# Side-chain substitutions in a nanobody against a bacterial DUF35 domain-containing protein

Target sequence: MTTERDYDKLLTVALDKAMPYDWSIGLHGSMFFQEIRENQRFVGIRCPKCNKVYVPPRRVCGPCYTEMDELVPLSDTGILRAFSTVNYPFIDPNTGGQRPVPYTYGYIQMDGADNIFSHIINETDVSKIEVGMRLKAVFKPKEEMQGHITDIIHFDIIS

Starting nanobody sequence: QVQLVESGGGLVQTGDSLRLSCAASGRSISTYGMGWFRQAPGKERELVAAINSDGRLTYYADFAKGRFTISRDNAKNMLYLRMSSLKPEDTAVYYCAAARRETVILKEERYNYWGQGTQVTVSS

Co-folded model of the target and the binder:
Amino acid sequence: MTTERDYDKLLTVALDKAMPYDWSIGLHGSMFFQEIRENQRFVGIRCPKCNKVYVPPRRVCGPCYTEMDELVPLSDTGILRAFSTVNYPFIDPNTGGQRPVPYTYGYIQMDGADNIFSHIINETDVSKIEVGMRLKAVFKPKEEMQGHITDIIHFDIIS
Amino acid sequence: QVQLVESGGGLVQTGDSLRLSCAASGRSISTYGMGWFRQAPGKERELVAAINSDGRLTYYADFAKGRFTISRDNAKNMLYLRMSSLKPEDTAVYYCAAARRETVILKEERYNYWGQGTQVTVSS
Repeated sequence: MTTERDYDKLLTVALDKAMPYDWSIGLHGSMFFQEIRENQRFVGIRCPKCNKVYVPPRRVCGPCYTEMDELVPLSDTGILRAFSTVNYPFIDPNTGGQRPVPYTYGYIQMDGADNIFSHIINETDVSKIEVGMRLKAVFKPKEEMQGHITDIIHFDIIS
Repeated sequence: QVQLVESGGGLVQTGDSLRLSCAASGRSISTYGMGWFRQAPGKERELVAAINSDGRLTYYADFAKGRFTISRDNAKNMLYLRMSSLKPEDTAVYYCAAARRETVILKEERYNYWGQGTQVTVSS
């Protein structure tokens, strides 16, 4: 109980710094899901002014107010920067429904990207999860993919 | 510095296939992102397909998906566009272009080197 409260405080600070996904469908959004479907990897987009790489791709670099048009191939791995293990039912932001508890929501920096990508981590035992762990995305079979963020089932801890 | 020369255009019928080639000279294209653009009469030039320097990432405009394939052979300093199921709407001058970036570039104005184009005409 006390451990969960301390954990929630730390992750609340990390969550405040996480950028929400911009799922505006268009050229940039369709390229993200196409690359997942066809090649089981991520694609980012680079700002021509600051050179930061964003995943998923988005049209505009917020800080630079500049349209982005340079697609950058990434991998399916990243590093865990923050996490929150949810122990009571809330609305799952990815599906809009209730997810069975407990579950772990991770804040992930994909290799080669400069922003945070948020998704489910395949581990619910908090004692087995540490910031800095390496993660690998696990995808639905291609025939089950729908062009939605849930095409990524979860991330596995790999070291 | 990089010179690009397109070839393989011509007059074909609806449903035919055609392979465009782009021969590069002056420098190796192995470090350049490459693209094919087209311009139909009275229309703005538009991106058809793009490919990064090592060929691992490709992009296709919606009208090209499933019908066109961009590829490159860095050893031969060549870029290709295989076009299948051609339609009268595909009638245009097709241009090969190279960017000073190794990645896929979507905006025409960021391409630095251009060929003179090759005409593709698709009859109904």

The nanobody's CDR3 loop lay along a target strand containing Asp69, Glu70 and Leu71, while CDR2 reached the helical residues Leu27 and Met31 and the region around Arg41. Residues are numbered sequentially along each chain, without an antibody numbering scheme. All structures and binding outcomes here were computed, and none was measured. Each candidate was built from, and compared with, the best design so far, called the parent.

## L106F+R110Y

The binder's Leu106 packed against target Asp69 and Leu71 and shared a backbone hydrogen bond with Asp69, which also formed a salt bridge with binder Arg110. Predicted engagement of the target by this variant waned sharply, and no reliable pose emerged. Tyrosine cannot supply arginine's charge and phenylalanine may have crowded the strand, but their effects could not be separated.

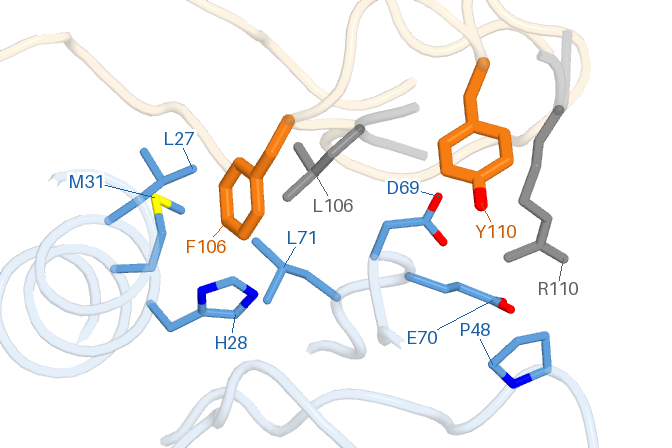
L106F+R110Y near target Asp69 and Leu71, with old side chains gray, new ones orange and target residues blue. Here and below, any dashes link polar atoms that lie close in one sampled model; the text goes by what most predictions agree on, which may be fewer bonds.

## T58L+R110V

The binder's Thr58 only grazed target Met31, while Arg110 paired with Asp69. Modeling suggested that, upon T58L+R110V, the binder lost much of its affinity. Its placement became uncertain. Valine is short and uncharged, so losing the salt bridge was a plausible cause.

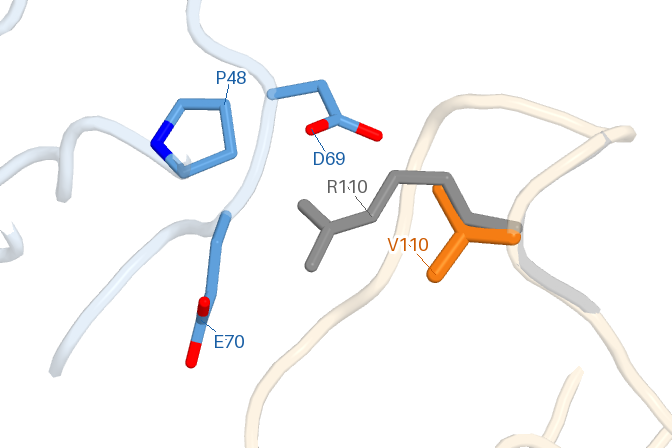
R110V, overlaid on the parent's pose, near target Pro48 and Asp69.

## N52Y+R110W

The binder's Asn52 made marginal contact with target Pro73, and Arg110 was again replaced at Asp69. This variant was predicted to be a far worse binder than the parent, with no dependable pose. Tryptophan offers an aspartate no countercharge, although the bulk of Tyr52 could also have interfered.

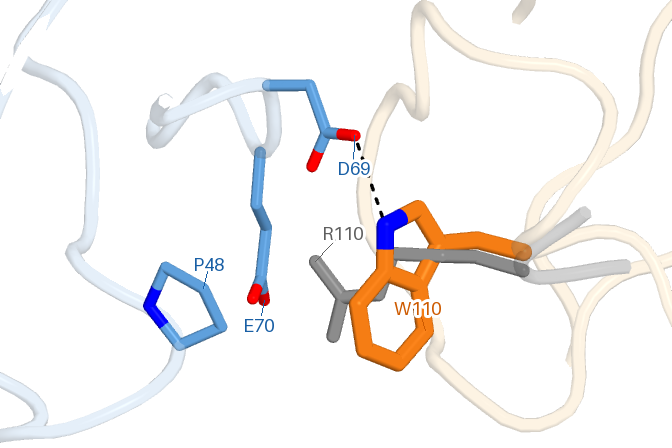
R110W near target Pro48, Asp69 and Glu70.

## T103S+E109K

The binder's Thr103 hydrogen-bonded to and packed against target Glu70, whereas Glu109 had no persistent partner on the target. After T103S+E109K, the binder was expected to roughly match the parent in affinity. Ser103 kept both interactions, probably because it retains the hydroxyl, and Lys109 stayed clear of the target. Neither substitution was carried forward.

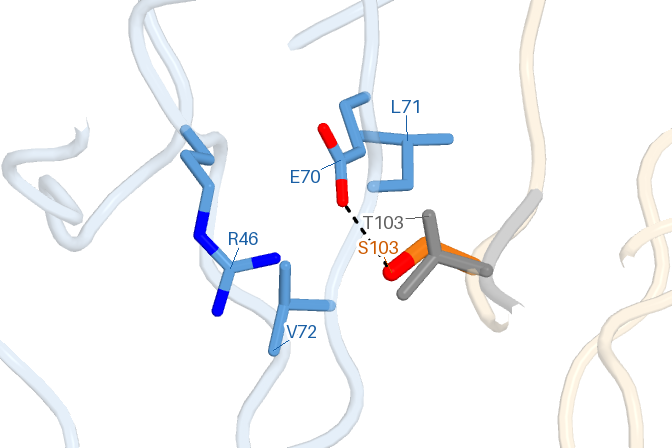
T103S near target Arg46 and Glu70.

## R101K+L106Y

The binder's Arg101 formed a salt bridge with target Glu70, close to the like-charged Arg46, and Leu106 rested on Asp69 and Leu71. Computed engagement of the target fell steeply, leaving no credible pose. Lysine preserves charge but has less reach and fewer hydrogen-bond donors than arginine, while a ring at 106 may again have fitted poorly.

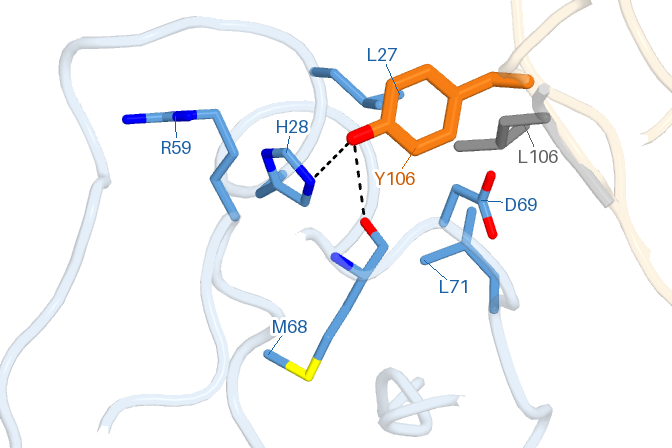
L106Y near target Leu27, Asp69 and Leu71.

## L106P+R110K

The binder's Leu106 and Arg110 both held target Asp69, through the backbone and a salt bridge respectively. Modeling suggested a large loss of affinity upon this pair of substitutions, and the complex was poorly defined. Proline lacks a backbone amide hydrogen and disrupts strand pairing, so it may have masked any tolerance for Lys110.

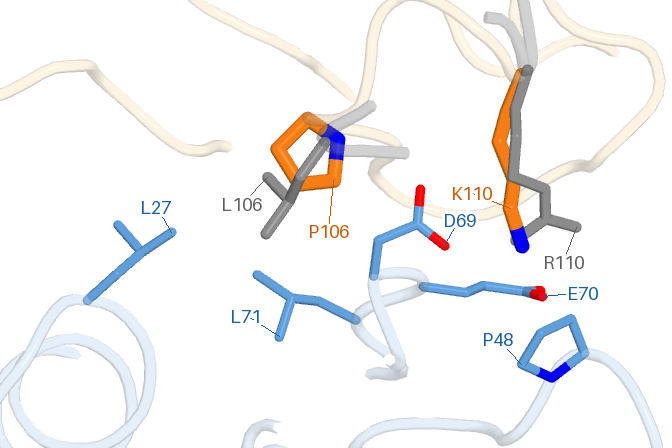
L106P+R110K, overlaid on the parent's pose, near target Asp69 and Leu71.

## R56Y+L57I

The binder's Arg56 made a backbone hydrogen bond to target Arg41 despite their like charges, and Leu57 packed on Val43, Leu71, Val72 and Pro73. The variant was modeled as a much weaker binder than the parent and could not be placed reliably. Any relief of charge repulsion was apparently outweighed, perhaps by the changed shape of either side chain.

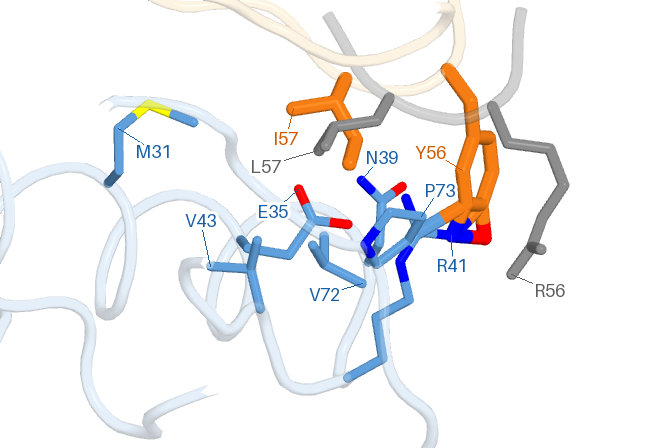
R56Y+L57I near target Arg41, Val43 and Pro73.

## L57S

This candidate changed only the binder's Leu57, which covered the target's hydrophobic patch around Val43 and Leu71. After L57S, the binder was expected to show a large loss in affinity. No trustworthy pose was found, suggesting that this parent relied on leucine's packing to seat CDR2.

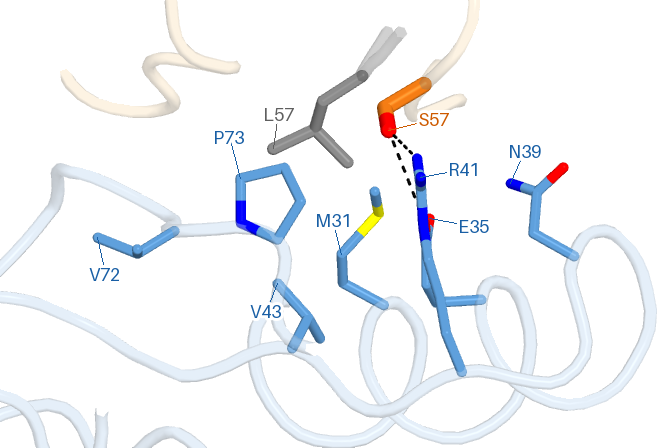
L57S near target Glu35, Arg41 and Val43.

## V104D

The binder's Val104 packed on target Leu71, and their backbones were hydrogen-bonded. Predicted engagement by the V104D variant dropped heavily, with no settled pose. Aspartate probably suffered from placing a charge against a leucine, on a strand already acidic from Asp69 and Glu70.

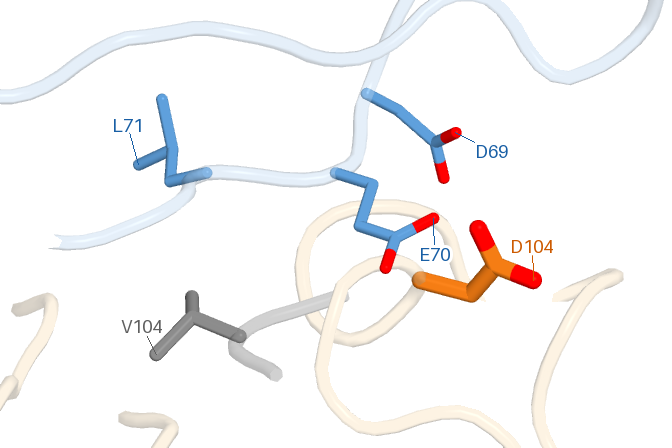
V104D, overlaid on the parent's pose, near target Asp69, Glu70 and Leu71.

## Y59H

The binder's Tyr59 lay against target Leu27 and Met31. Modeling suggested that, upon Y59H, the binder lost considerable affinity. His59 still touched Met31, as binder Leu106 now did, but no longer reached Leu27. The smaller, more polar ring likely covered this hydrophobic surface less well.

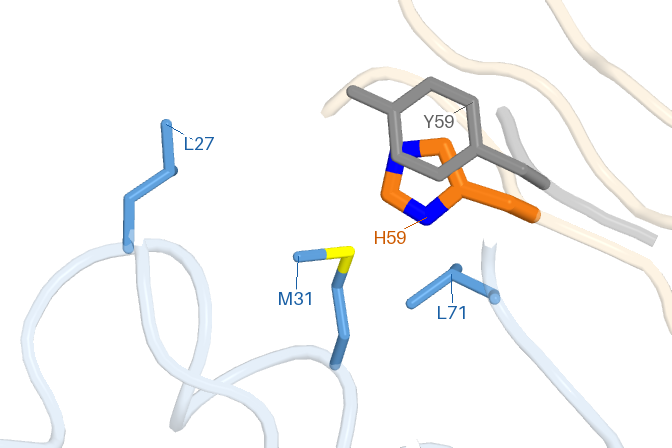
Y59H near target Leu27 and Met31.

## V104I+I105L

The binder's Val104 and Ile105 packed on target Leu71 and Glu70 respectively. This variant was predicted to be a better binder than the parent, and it became the new parent. Both positions kept their contacts, while binder Leu106 added a backbone hydrogen bond to Asp69 and Arg110 added packing there. The pair may have seated CDR3 more snugly, though neither substitution could be credited alone.

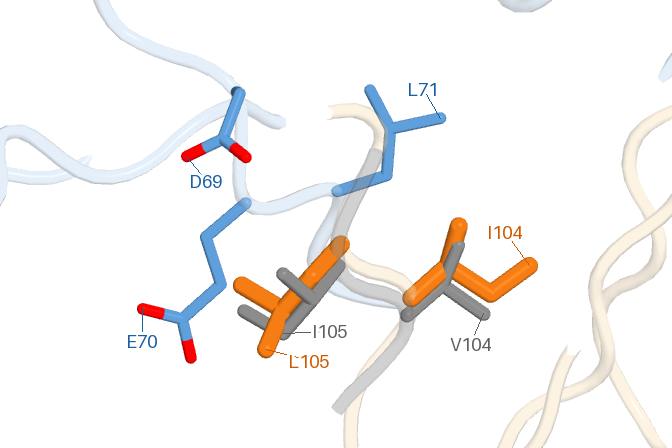
V104I+I105L near target Glu70 and Leu71.

## L105I+L106F

The binder's Leu105 rested on target Glu70, and Leu106 gripped Asp69 and Leu71. After L105I+L106F, affinity was expected to fall far below the parent's, and the pose was unresolved. Isoleucine had been accommodated at 105 in the starting design, making Phe106 the likelier cause.

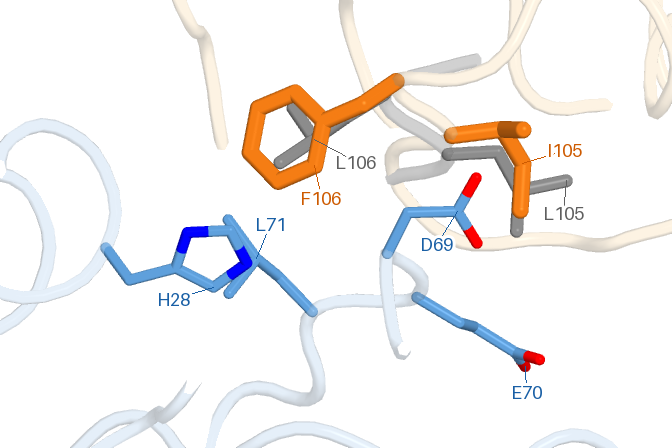
L105I+L106F near target Asp69, Glu70 and Leu71.

## Y59P+L105N

The binder's Tyr59 covered target Leu27 and Met31, while Leu105 lay on Glu70. Modeled engagement of the target weakened greatly, and no convincing complex formed. Proline removes the aromatic surface and constrains the backbone, and asparagine offers less nonpolar packing, so either could have contributed.

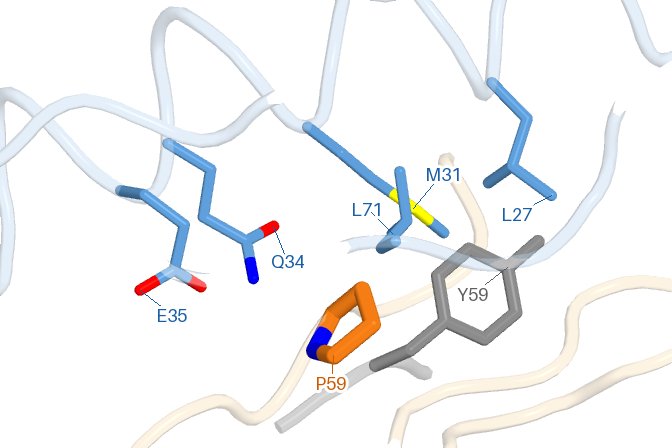
Y59P near target Leu27 and Met31.

## L57E

In this parent, the binder's Leu57 contacted target Met31, Glu35, Val43, Leu71 and Pro73. Modeling suggested that L57E cost the binder much of its affinity. The variant had no reliable pose, plausibly because a carboxylate was ill suited to hydrophobic neighbors and the like-charged Glu35.

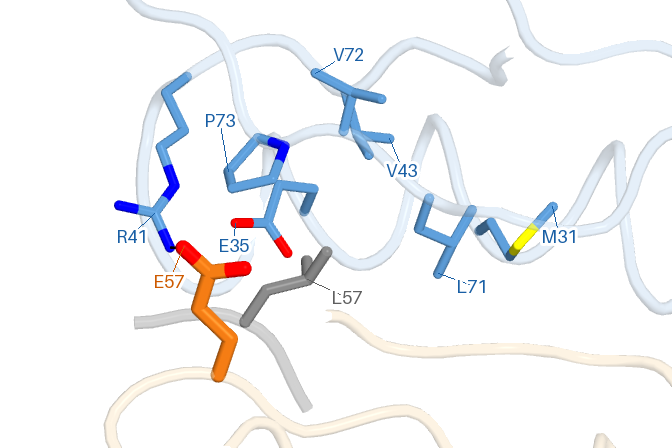
L57E near target Glu35, Arg41 and Val43.

## T58W+L105M

The binder's Thr58 by now made a backbone hydrogen bond to target Gln34, and Leu105 packed on Glu70. This variant was computed to bind better than the parent and replaced it. Trp58 kept the hydrogen bond and added packing on Gln34 and Glu38, while Met105 stayed on Glu70. Binder Arg56 gained a backbone hydrogen bond to Asn39, although Leu106 and Lys107 each gave up one to Asp69. The broad indole lying on the helical surface was an attractive explanation, but Met105 may have shared the credit.

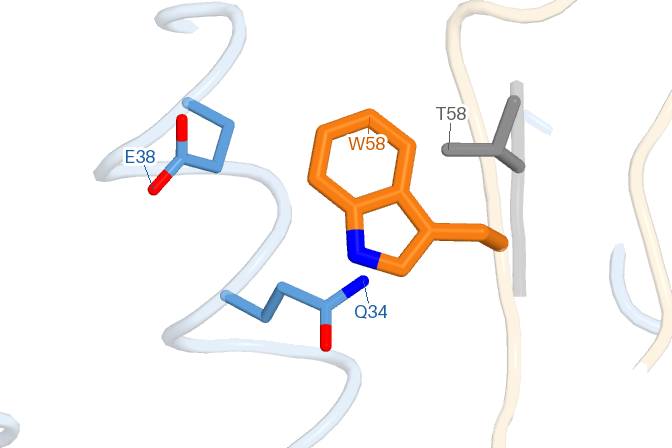
T58W near target Gln34 and Glu38.

## L57S in the Trp58 background

The binder's Leu57 now packed on target Met31, Val43 and Leu71. After L57S, the binder was expected to gain affinity, and this candidate became the parent. Ser57 exchanged that packing for hydrogen bonds to Glu35 and Arg41, while packing of binder Arg56 on Arg41 and Thr103 on Val72 disappeared.

The same substitution had been predicted to be very damaging before Trp58, Ile104 and Met105 were present. These residues perhaps held the binder firmly enough to make leucine dispensable, letting a small hydroxyl serve both charged neighbors. A substitution rejected in one background can therefore merit a retest in another.

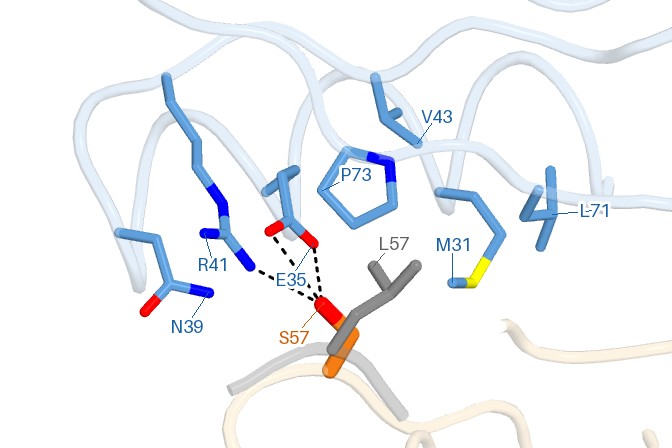
L57S near target Glu35 and Arg41.

## R56S+S57L

The binder's Arg56 packed on and hydrogen-bonded to target Asn39, and Ser57 bonded to Glu35 and Arg41. Predicted engagement by this variant diminished markedly, so the parent was kept. Ser56 only brushed Glu35, Asn39 and Arg41, and Leu57 returned to Val43 and Leu71. Binder Arg101 gained packing on Glu70, and Leu106 and Lys107 regained backbone bonds to Asp69, but these apparently could not offset the lost polar network in CDR2.

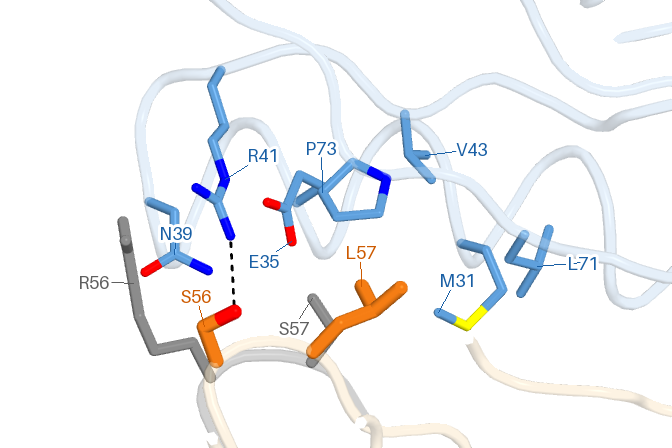
R56S+S57L near target Glu35, Asn39 and Arg41.

## The final design

The best design carried L57S+T58W+V104I+I105M. It was predicted to bind far better than the starting nanobody, with a confidently modeled interface.

Final sequence: QVQLVESGGGLVQTGDSLRLSCAASGRSISTYGMGWFRQAPGKERELVAAINSDGRSWYYADFAKGRFTISRDNAKNMLYLRMSSLKPEDTAVYYCAAARRETIMLKEERYNYWGQGTQVTVSS

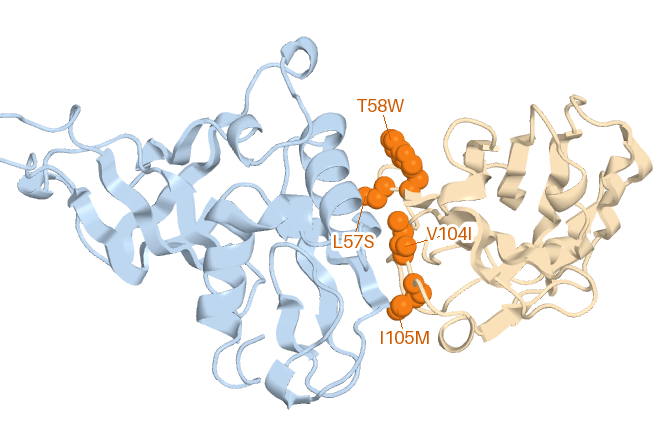
The whole final complex, with the target pale blue, the binder pale orange and side chains that differ from the start as orange spheres.

## What this target wants from a binder

Along the target's Asp69–Leu71 strand, the predictions favored backbone pairing through binder positions 104 and 106, with nonpolar side chains: isoleucine at 104, methionine at 105 and leucine at 106. Positive charges met the acidic residues, Arg101 at Glu70, Lys107 at Glu67 and Arg110 at Asp69, and either threonine or serine at 103 supplied a hydroxyl for Glu70.

In CDR2, the predictions favored Tyr59 over target Leu27 and Met31, Trp58 against Gln34 and Glu38, and Arg56 at Asn39. Position 57 depended on context, needing leucine in the starting design but preferring serine, bonded to Glu35 and Arg41, once the other substitutions were in place.

The predictions disfavored acids at 57 and 104 and histidine at 59. Candidates with an aromatic residue or proline at 106, proline at 59, or a replacement for Arg56, Arg101 or Arg110 also fared badly, although each carried a second substitution that may have shared the blame.